# Side-chain replacements in a nanobody directed at a bacterial TRASH domain-containing protein

Target, a bacterial TRASH domain-containing protein: MAASPLTNTSANQSRVQADAGWHKADPKRVCMVTNMEFPRDQIPVKVKDTTYYGCCENCKERLGKDEAVRQAVDPISGKTVDKAKASIAAGPDGAVEYFENDANLKKFIASQK

Starting nanobody, numbered sequentially along the chain: QVQLQESGGGLVQPGSSLRLSCAASGFTFYHFLMAWVRQAPGKGPEWVSSITGREGYEWYATSVKGRFSISRDNPSKTLYLQMNSLRPEDSAVYYCARTNHPDFRYGYYYRGQGTQVTVSS

Structure prediction before any mutation:
Amino acid sequence: MAASPLTNTSANQSRVQADAGWHKADPKRVCMVTNMEFPRDQIPVKVKDTTYYGCCENCKERLGKDEAVRQAVDPISGKTVDKAKASIAAGPDGAVEYFENDANLKKFIASQK
Amino acid sequence: QVQLQESGGGLVQPGSSLRLSCAASGFTFYHFLMAWVRQAPGKGPEWVSSITGREGYEWYATSVKGRFSISRDNPSKTLYLQMNSLRPEDSAVYYCARTNHPDFRYGYYYRGQGTQVTVSS
């Protein structure tokens, strides 16, 4: 419980690829609970025939138990999509958005310049 | 740049309530997991609560569950911590944090300067 102290040195970290803008992301590199892209493969979580990804045990548990966590809203169409079947874009700070198809992903990226 | 400014701390008696606020800027607020962390004199940092950006899923430390409530208002880019039934052991500097991991010991985070909460008779 008192293992790792909270430090400000983490605030100085930057993502090497931050200047690339928004790009198509590999679902394996995304935590689908925090909606963040990471530089390493995330933990796979099987729910029936579908695989989701999470960054820790709490995220695995929530993905397995809570259907709502497995869904997102496509910001272009307004429709609900399954995160495991979505096209995913990641931004320079690592945040992601989910889309029902690549066409909507491309529209979104173009709107970000 | 990421900016986080906590407010709402103060000196109160045991059993009182306080509401902390955190104004965020410099990033797309609703994308990110936010957390409250506290640090008492002579102790290491203690995670208090976290809330996800869009879905609003909440987690609490066992020491505060049932007494504290985290919330956020994405349009105003503000994070809140409602603290009820305050105890002397809740005395600490409270920090607002943007983090990429629910257990921020294993990720990275940004935090503000903190706001002091003191609970004493």
């Amino acid at each position: 419980m008192a293992a790792s102290p909270l430090t400000n040195t983490s605030a100085n970290q930057s993502r090497v690829q931050a200047d690339a803008g928004w790009h198509k992301a590999d679902p394996k590199r995304v935590c689908m609970v925090t909606n963040m892209e990471f530089p390493r493969d995330q933990i796979p979580v099987k729910v029936k025939d579908t695989t989701y990804y999470g960054c820790c045990e709490n995220c695995k548990e929530r993905l397995g138990k809570d259907e709502a966590v497995r869904q997102a809203v496509d910001p272009i169409s307004g429709k609900t999509v399954d995160k495991a079947k979505a096209s995913i874009a990641a931004g320079p700070d690592g945040a992601v958005e989910y889309f029902e198809n690549d066409a909507n992903l491309k529209k979104f990226i173009a709107s970000q310049k | 740049q990421v900016q986080l400014q906590e407010s709402g701390g103060g000196l109160v008696q045991p059993g009182s309530s306080l509401r902390l606020s955190c104004a965020a800027s410099g990033f797309t607020f609703y994308h990110f997991l936010m957390a409250w962390v506290r640090q008492a004199p002579g102790k290491g940092p203690e995670w208090v609560s976290s809330i996800t950006g869009r879905e609003g899923y909440e987690w609490y430390a066992t020491s505060v569950k049932g007494r504290f409530s985290i919330s956020r208002d994405n349009p105003s880019k503000t994070l809140y911590l409602q603290m009820n039934s305050l105890r002397p052991e809740d005395s600490a500097v409270y920090y607002c944090a943007r983090t990429n991991h629910p257990d921020f010991r294993y990720g990275y985070y940004y935090r503000g300067q903190g706001t002091q909460v003191t609970v004493s008779s």

All structures and outcomes described here are computed predictions rather than experimental measurements.

## Round 1. Thr52→Arg/Glu55→Asn/Arg105→Asn

In the binder's CDR2, Thr52 grazes target Val33, while Glu55 hydrogen-bonds to target Asn35 and forms a salt bridge with Lys83. Arg105, in CDR3, has no stable partner. The replacements give a loss in predicted affinity, and the starting design remains the incumbent. The variant cannot be placed reliably; removing the charge that pairs with Lys83 is one possible cause.

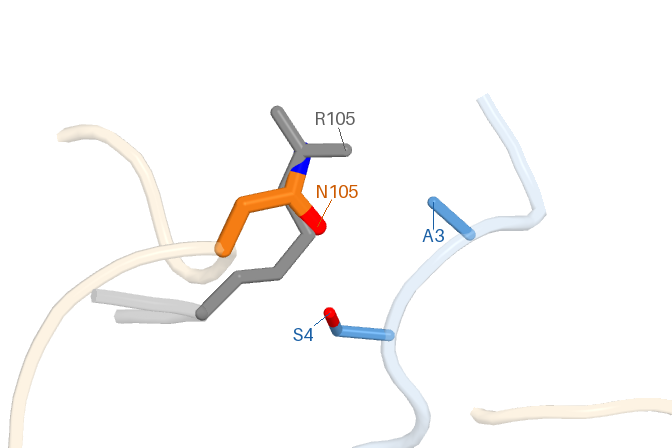
Arg105→Asn overlaid on the earlier pose, with the old side chain gray, the new one orange, and target Ala3 and Ser4 blue. Dashes in these pictures mark polar contacts in a single prediction; the text follows the consensus of the predictions, so the two can differ.

## Round 2. Tyr57→Glu/His101→Met/Tyr109→Ile

Tyr57 of CDR2 lies against target Arg62, Asp66 and Val69 and hydrogen-bonds to the Val69 backbone. In CDR3, His101 meets target Cys55 and Tyr109 meets target Leu6. In a word, the prediction is worse. No dependable binding mode emerges. Glutamate might be repelled by Asp66, but its effect is not isolated.

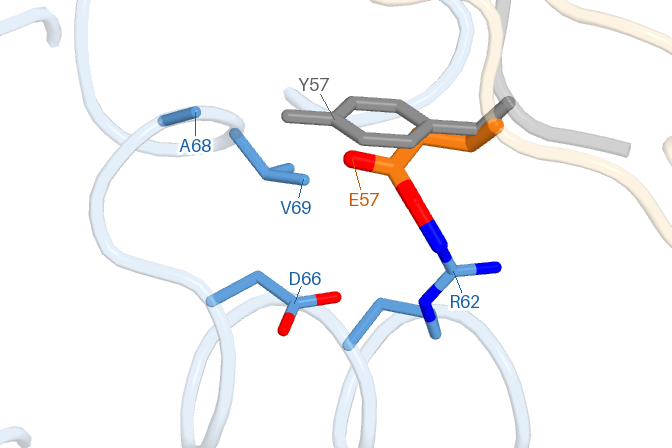
Tyr57→Glu beside target Arg62, Asp66, Ala68 and Val69.

## Round 3. Asn100→Ser/Tyr108→Asn/Tyr110→Lys

Within CDR3, Asn100 brushes target Met36 and Phe38, Tyr108 brushes target Arg15 and Asp93, and Tyr110 makes no lasting contact. Modelled in complex with the target, the variant is seemingly a stronger binder, and it becomes the incumbent.

The nanobody shifts and Ser100 settles against Phe38, while Asn108 and Lys110 find no steady partners. Binder Tyr30 loses its hydrogen bond to target Glu97, and binder Tyr109 leaves target Leu6. The smaller serine may allow a closer approach, although the credit cannot be divided among the replacements.

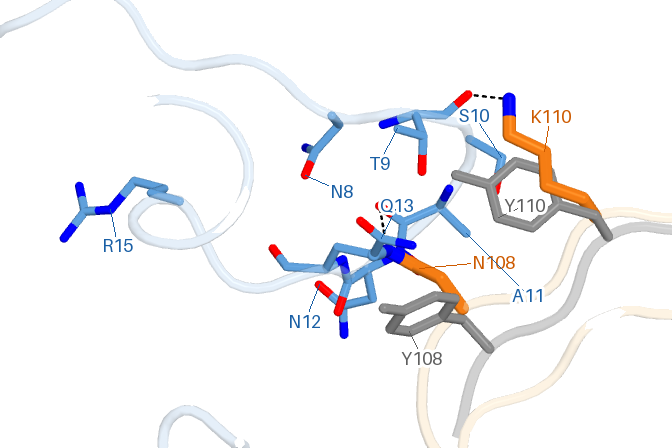
Tyr108→Asn/Tyr110→Lys with target Asn8 through Gln13 and Arg15.

## Round 4. Asn108→Tyr

This replacement restores the original CDR3 tyrosine where Asn108 has no persistent contact. The variant is predicted to bind the target far worse, and its placement becomes uncertain. Asparagine therefore seems useful in this background, for reasons the contacts do not reveal.

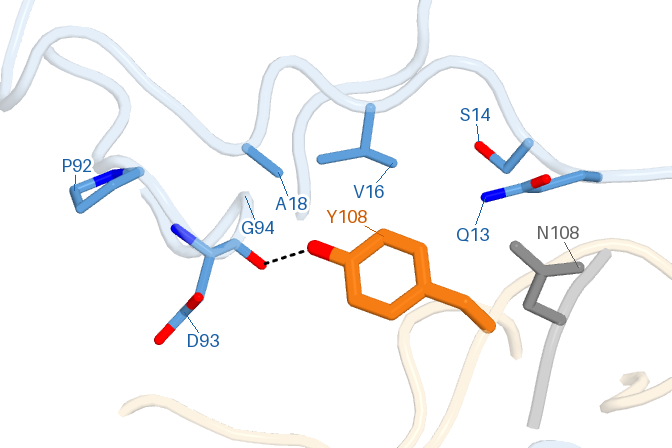
Asn108→Tyr near target Gln13, Ser14, Pro92 and Asp93.

## Round 5. His31→Phe

His31 of CDR1 rests on Ala95 and hydrogen-bonds to Glu97, both in a target strand. Phenylalanine brings a large loss in predicted affinity, with no well-defined complex. It retains a ring but lacks histidine's hydrogen-bonding nitrogens, which suggests that this site needs more than aromatic packing.

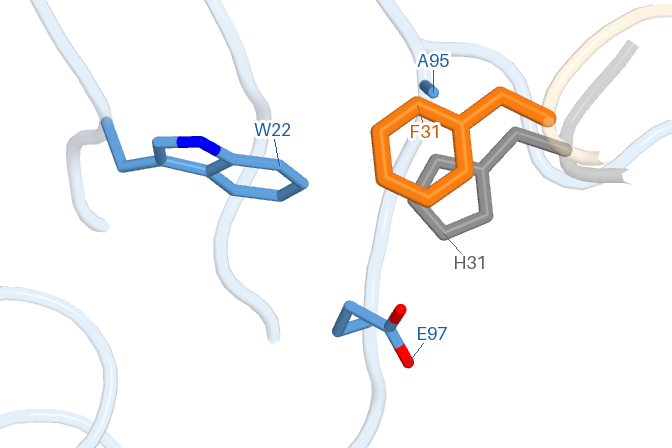
His31→Phe with target Trp22, Ala95 and Glu97.

## Round 6. His31→Arg/Arg54→Glu/Ser100→Thr

Binder His31 contacts target Ala95 and Glu97. Arg54 of CDR2 forms a salt bridge with the same glutamate and hydrogen-bonds to the target's Val96 backbone, while binder Ser100 touches target Phe38. In short, the predicted result is far worse. The model settles on no trustworthy orientation. An acid facing Glu97 is a plausible cause, though the other replacements may contribute.

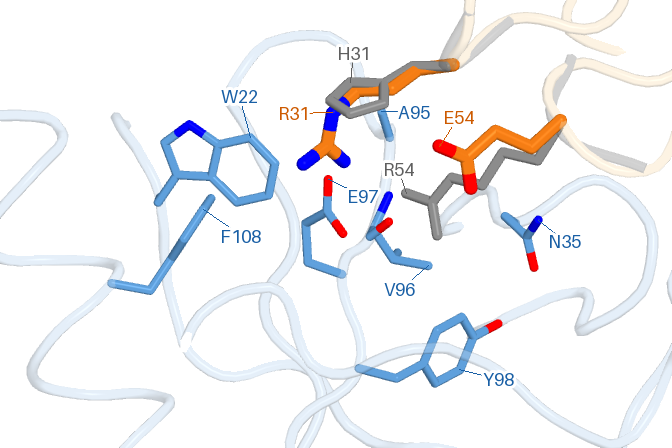
His31→Arg/Arg54→Glu superposed on the earlier pose, near target Trp22, Ala95, Val96 and Glu97.

## Round 7. Phe32→Ser/Arg54→Lys/His101→Tyr

Phe32 of CDR1 covers target Met36, Asp93 and Ala95. Binder Arg54 engages target Val96 and Glu97, and binder His101 now leans on target Phe38. In the modelled complex, the variant appears a much weaker binder. Its contacts cannot be assigned. Serine gives up aromatic surface and lysine lacks arginine's hydrogen-bonding geometry; either could matter, as could the larger ring at 101.

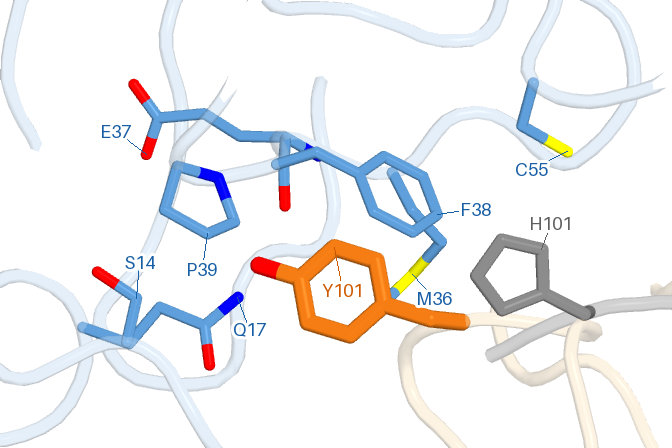
His101→Tyr overlaid on the earlier pose, near target Met36, Phe38 and Cys55.

## Round 8. His31→Asn

Binder His31, which contacts target Ala95 and Glu97, is exchanged for a smaller polar residue. The variant is expected to bind the target much less well, and it has no reliable pose. Since neither phenylalanine nor asparagine substitutes, the site probably depends on histidine's combination of ring shape and hydrogen bonding.

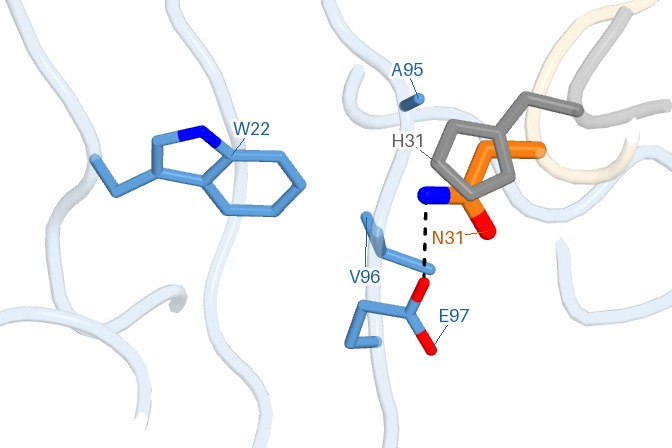
His31→Asn with target Trp22, Ala95, Val96 and Glu97.

## Round 9. Pro102→Val

Pro102 of CDR3 nestles against target Thr34, Cys56 and Cys59. Valine produces a loss in predicted affinity.

Of those partners, Val102 keeps only Cys56. Nearby, binder Ser100 gains a backbone hydrogen bond to target Thr34 and contact with Met36, and binder His101 hydrogen-bonds to the target's Cys55 backbone. The branched side chain may fit poorly enough to outweigh these additions.

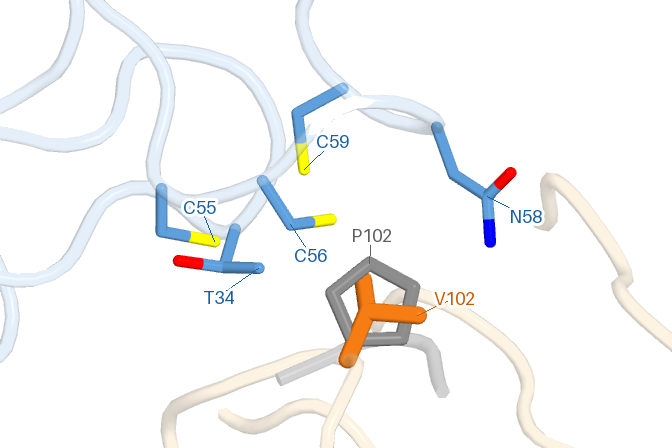
Pro102→Val among target Thr34, Cys55, Cys56, Asn58 and Cys59.

## Round 10. Phe32→Tyr/Tyr57→Arg/Glu58→Leu

Binder Phe32 sits on target Met36, Asp93 and Ala95. In CDR2, Tyr57 contacts target Arg62 and Val69 and hydrogen-bonds to Asp66, while the backbone of binder Glu58 bonds to Arg62. Put briefly, the prediction is much worse. No convincing arrangement is found. The added hydroxyl at 32 could crowd its site, or the new arginine could be repelled by Arg62.

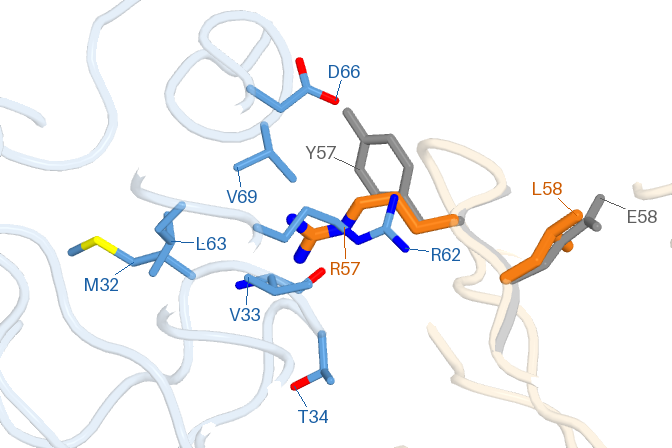
Tyr57→Arg/Glu58→Leu superposed on the earlier pose, near target Val33, Arg62, Asp66 and Val69.

## Round 11. Glu58→Tyr

Binder Glu58 hydrogen-bonds to target Arg62 through its backbone. Modelled with the target, the tyrosine variant is seemingly a weaker binder, and its position is unresolved. Tyrosine could offer the same backbone bond, so the contacts do not explain the result; a longer-range attraction between glutamate and Arg62 is one possibility.

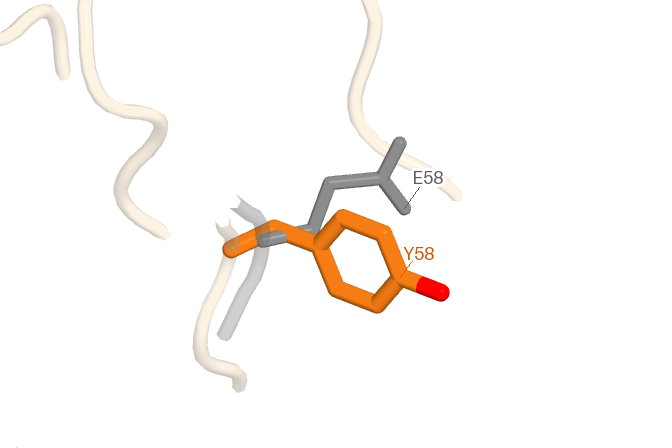
Glu58→Tyr, with no target residue near enough to be drawn.

## Round 12. Pro102→Ala

Binder Pro102, still against target Thr34, Cys56 and Cys59, has its ring reduced to a methyl group. The variant is predicted to bind the target far better and becomes the incumbent.

The pose shifts, leaving Ala102 in only glancing contact with those residues and Cys55. Binder Ser100 gains a backbone hydrogen bond to target Thr34 and packing with Met36, and binder His101 bonds to the target's Cys55 backbone. Valine brings the same additions, so they cannot alone account for the improvement. Alanine probably permits them without forcing a bulky group into a tight space.

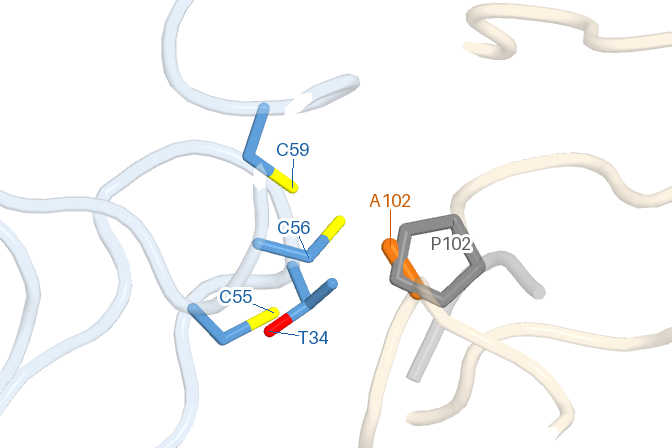
Pro102→Ala with target Thr34, Cys55, Cys56 and Cys59.

## Round 13. His31→Arg/Arg54→Glu/Lys110→Tyr

Binder His31 now hydrogen-bonds to target Asp93 and lies against it and Ala95. Binder Arg54 pairs with target Glu97, and Lys110 of CDR3 has no regular partner. The combination gives a large loss in predicted affinity and no credible complex. It shares His31→Arg/Arg54→Glu with round 6, which casts suspicion on that pair without separating its members.

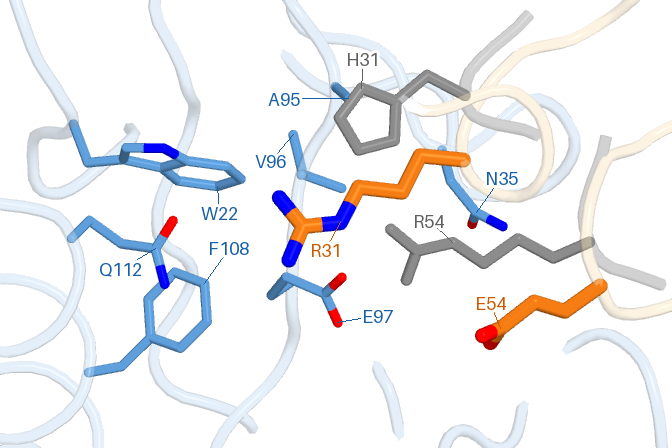
His31→Arg/Arg54→Glu near target Trp22, Asn35, Ala95 and Glu97.

## Round 14. Asn108→Tyr

Tyrosine again replaces binder Asn108, which still lacks a stable contact in the Ala102 background. Summed up, the prediction is far worse. Tyr108 skims target Met36 and Asp93, and binder His31, Tyr57 and His101 gain packing with target Trp22, Asp66 and Cys56, respectively. These additions leave the decline unexplained: a more extensive interface need not be a more favorable one.

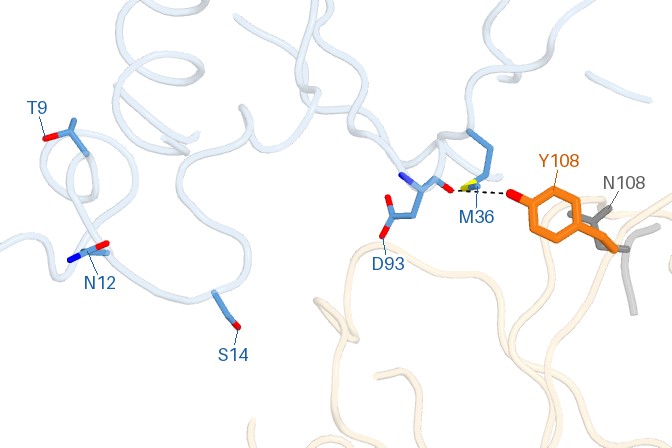
Asn108→Tyr with target Thr9, Asn12, Ser14, Met36 and Asp93.

## Round 15. Tyr30→Lys/Tyr57→Val/Asn108→Tyr

Tyr30 of CDR1 just reaches target Glu97. Binder Tyr57 lies on target Arg62 and Val69 and hydrogen-bonds to the Val69 backbone, while binder Asn108 has no steady partner. In the modelled complex, the variant is seemingly a stronger binder, and it becomes the incumbent.

Val57 keeps contact with Arg62, whereas neither Lys30 nor Tyr108 engages the target consistently. In CDR3, His101 gains target Cys56, the Ala102 backbone hydrogen-bonds to target Asn58, and Phe104 rests on that same asparagine; Ser100 leaves target Phe38. Because Asn108→Tyr alone is unfavorable, the change at 30, at 57 or at both presumably allows a seating that accommodates it.

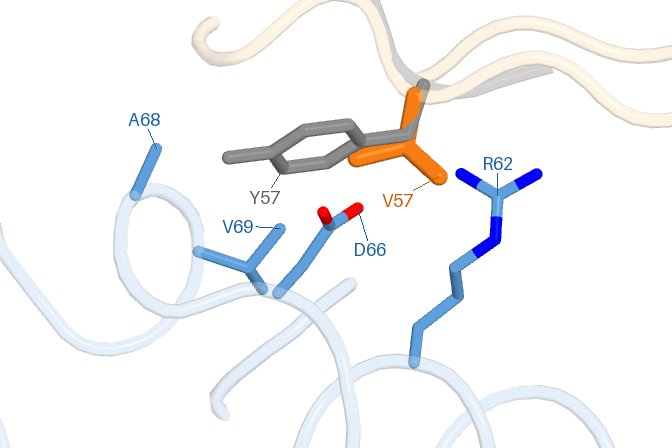
Tyr57→Val beside target Arg62, Asp66, Ala68 and Val69.

## Round 16. Phe32→Val/Ser100→Val/Asp103→Met

Binder Phe32 contacts target Met36 and Asp93. In CDR3, Ser100 touches target Met36 and bonds through its backbone to Thr34, while Asp103 abuts target Cys56. The variant is predicted to bind the target far worse, so the incumbent stands. Its geometry is too uncertain to interpret. Lost aromatic packing at 32 or crowding at 100 could be responsible, and a cost from methionine cannot be excluded.

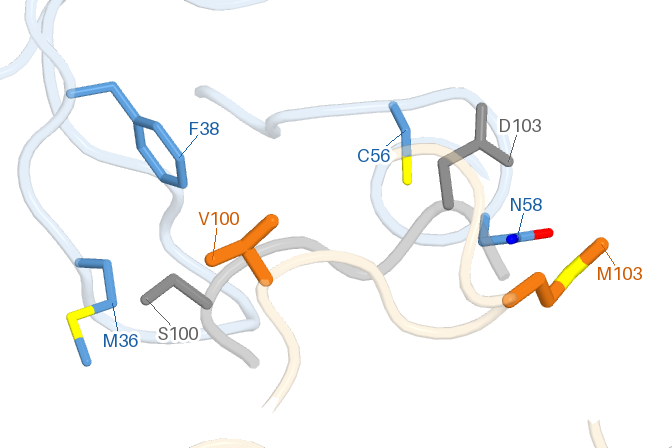
Ser100→Val/Asp103→Met overlaid on the earlier pose, with target Met36, Phe38, Cys56 and Asn58.

## Final design

The best design is that of round 15, which differs from the start by Tyr30→Lys/Tyr57→Val/Asn100→Ser/Pro102→Ala/Tyr110→Lys. It is predicted to bind far better than the starting nanobody, and its interface is modelled with confidence.

Final sequence: QVQLQESGGGLVQPGSSLRLSCAASGFTFKHFLMAWVRQAPGKGPEWVSSITGREGVEWYATSVKGRFSISRDNPSKTLYLQMNSLRPEDSAVYYCARTSHADFRYGYYKRGQGTQVTVSS

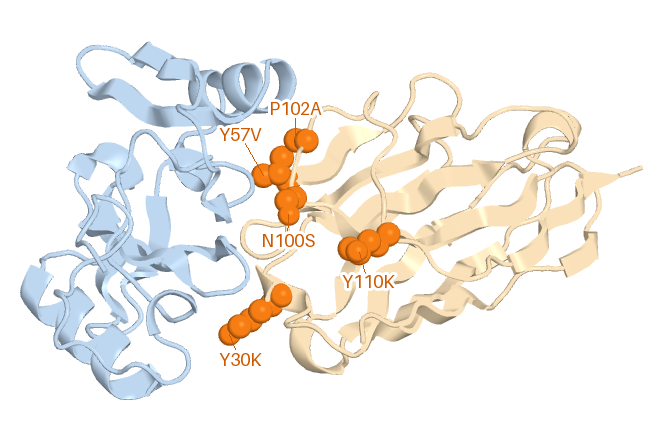
The final complex, with the target pale blue, the binder pale orange and the side chains that differ from the start as orange spheres.

## What the predictions favor

Along the target's Asp93–Glu97 stretch, the predictions favor histidine at binder position 31, where both single replacements fare much worse. They also support keeping binder Phe32 against target Met36, Arg54 opposite target Glu97, and Glu55 opposite target Asn35 and Lys83, although these positions change only in combination. Target Arg62 is met by binder Val57, Glu58 and the untested Trp59.

In CDR3, the predictions favor small side chains, alanine at 102 most clearly and probably serine at 100. These appear to let the loop hydrogen-bond to target Thr34, Cys55 and Asn58, with binder His101, Asp103 and Phe104 supplying packing.

The predictions disfavor valine at binder position 102, tyrosine at 58, and combinations that reverse the charge at 54 or remove the ring at 32. Tyrosine at 108 depends on its background: it is costly when restored alone, yet is accommodated alongside Lys30 and Val57.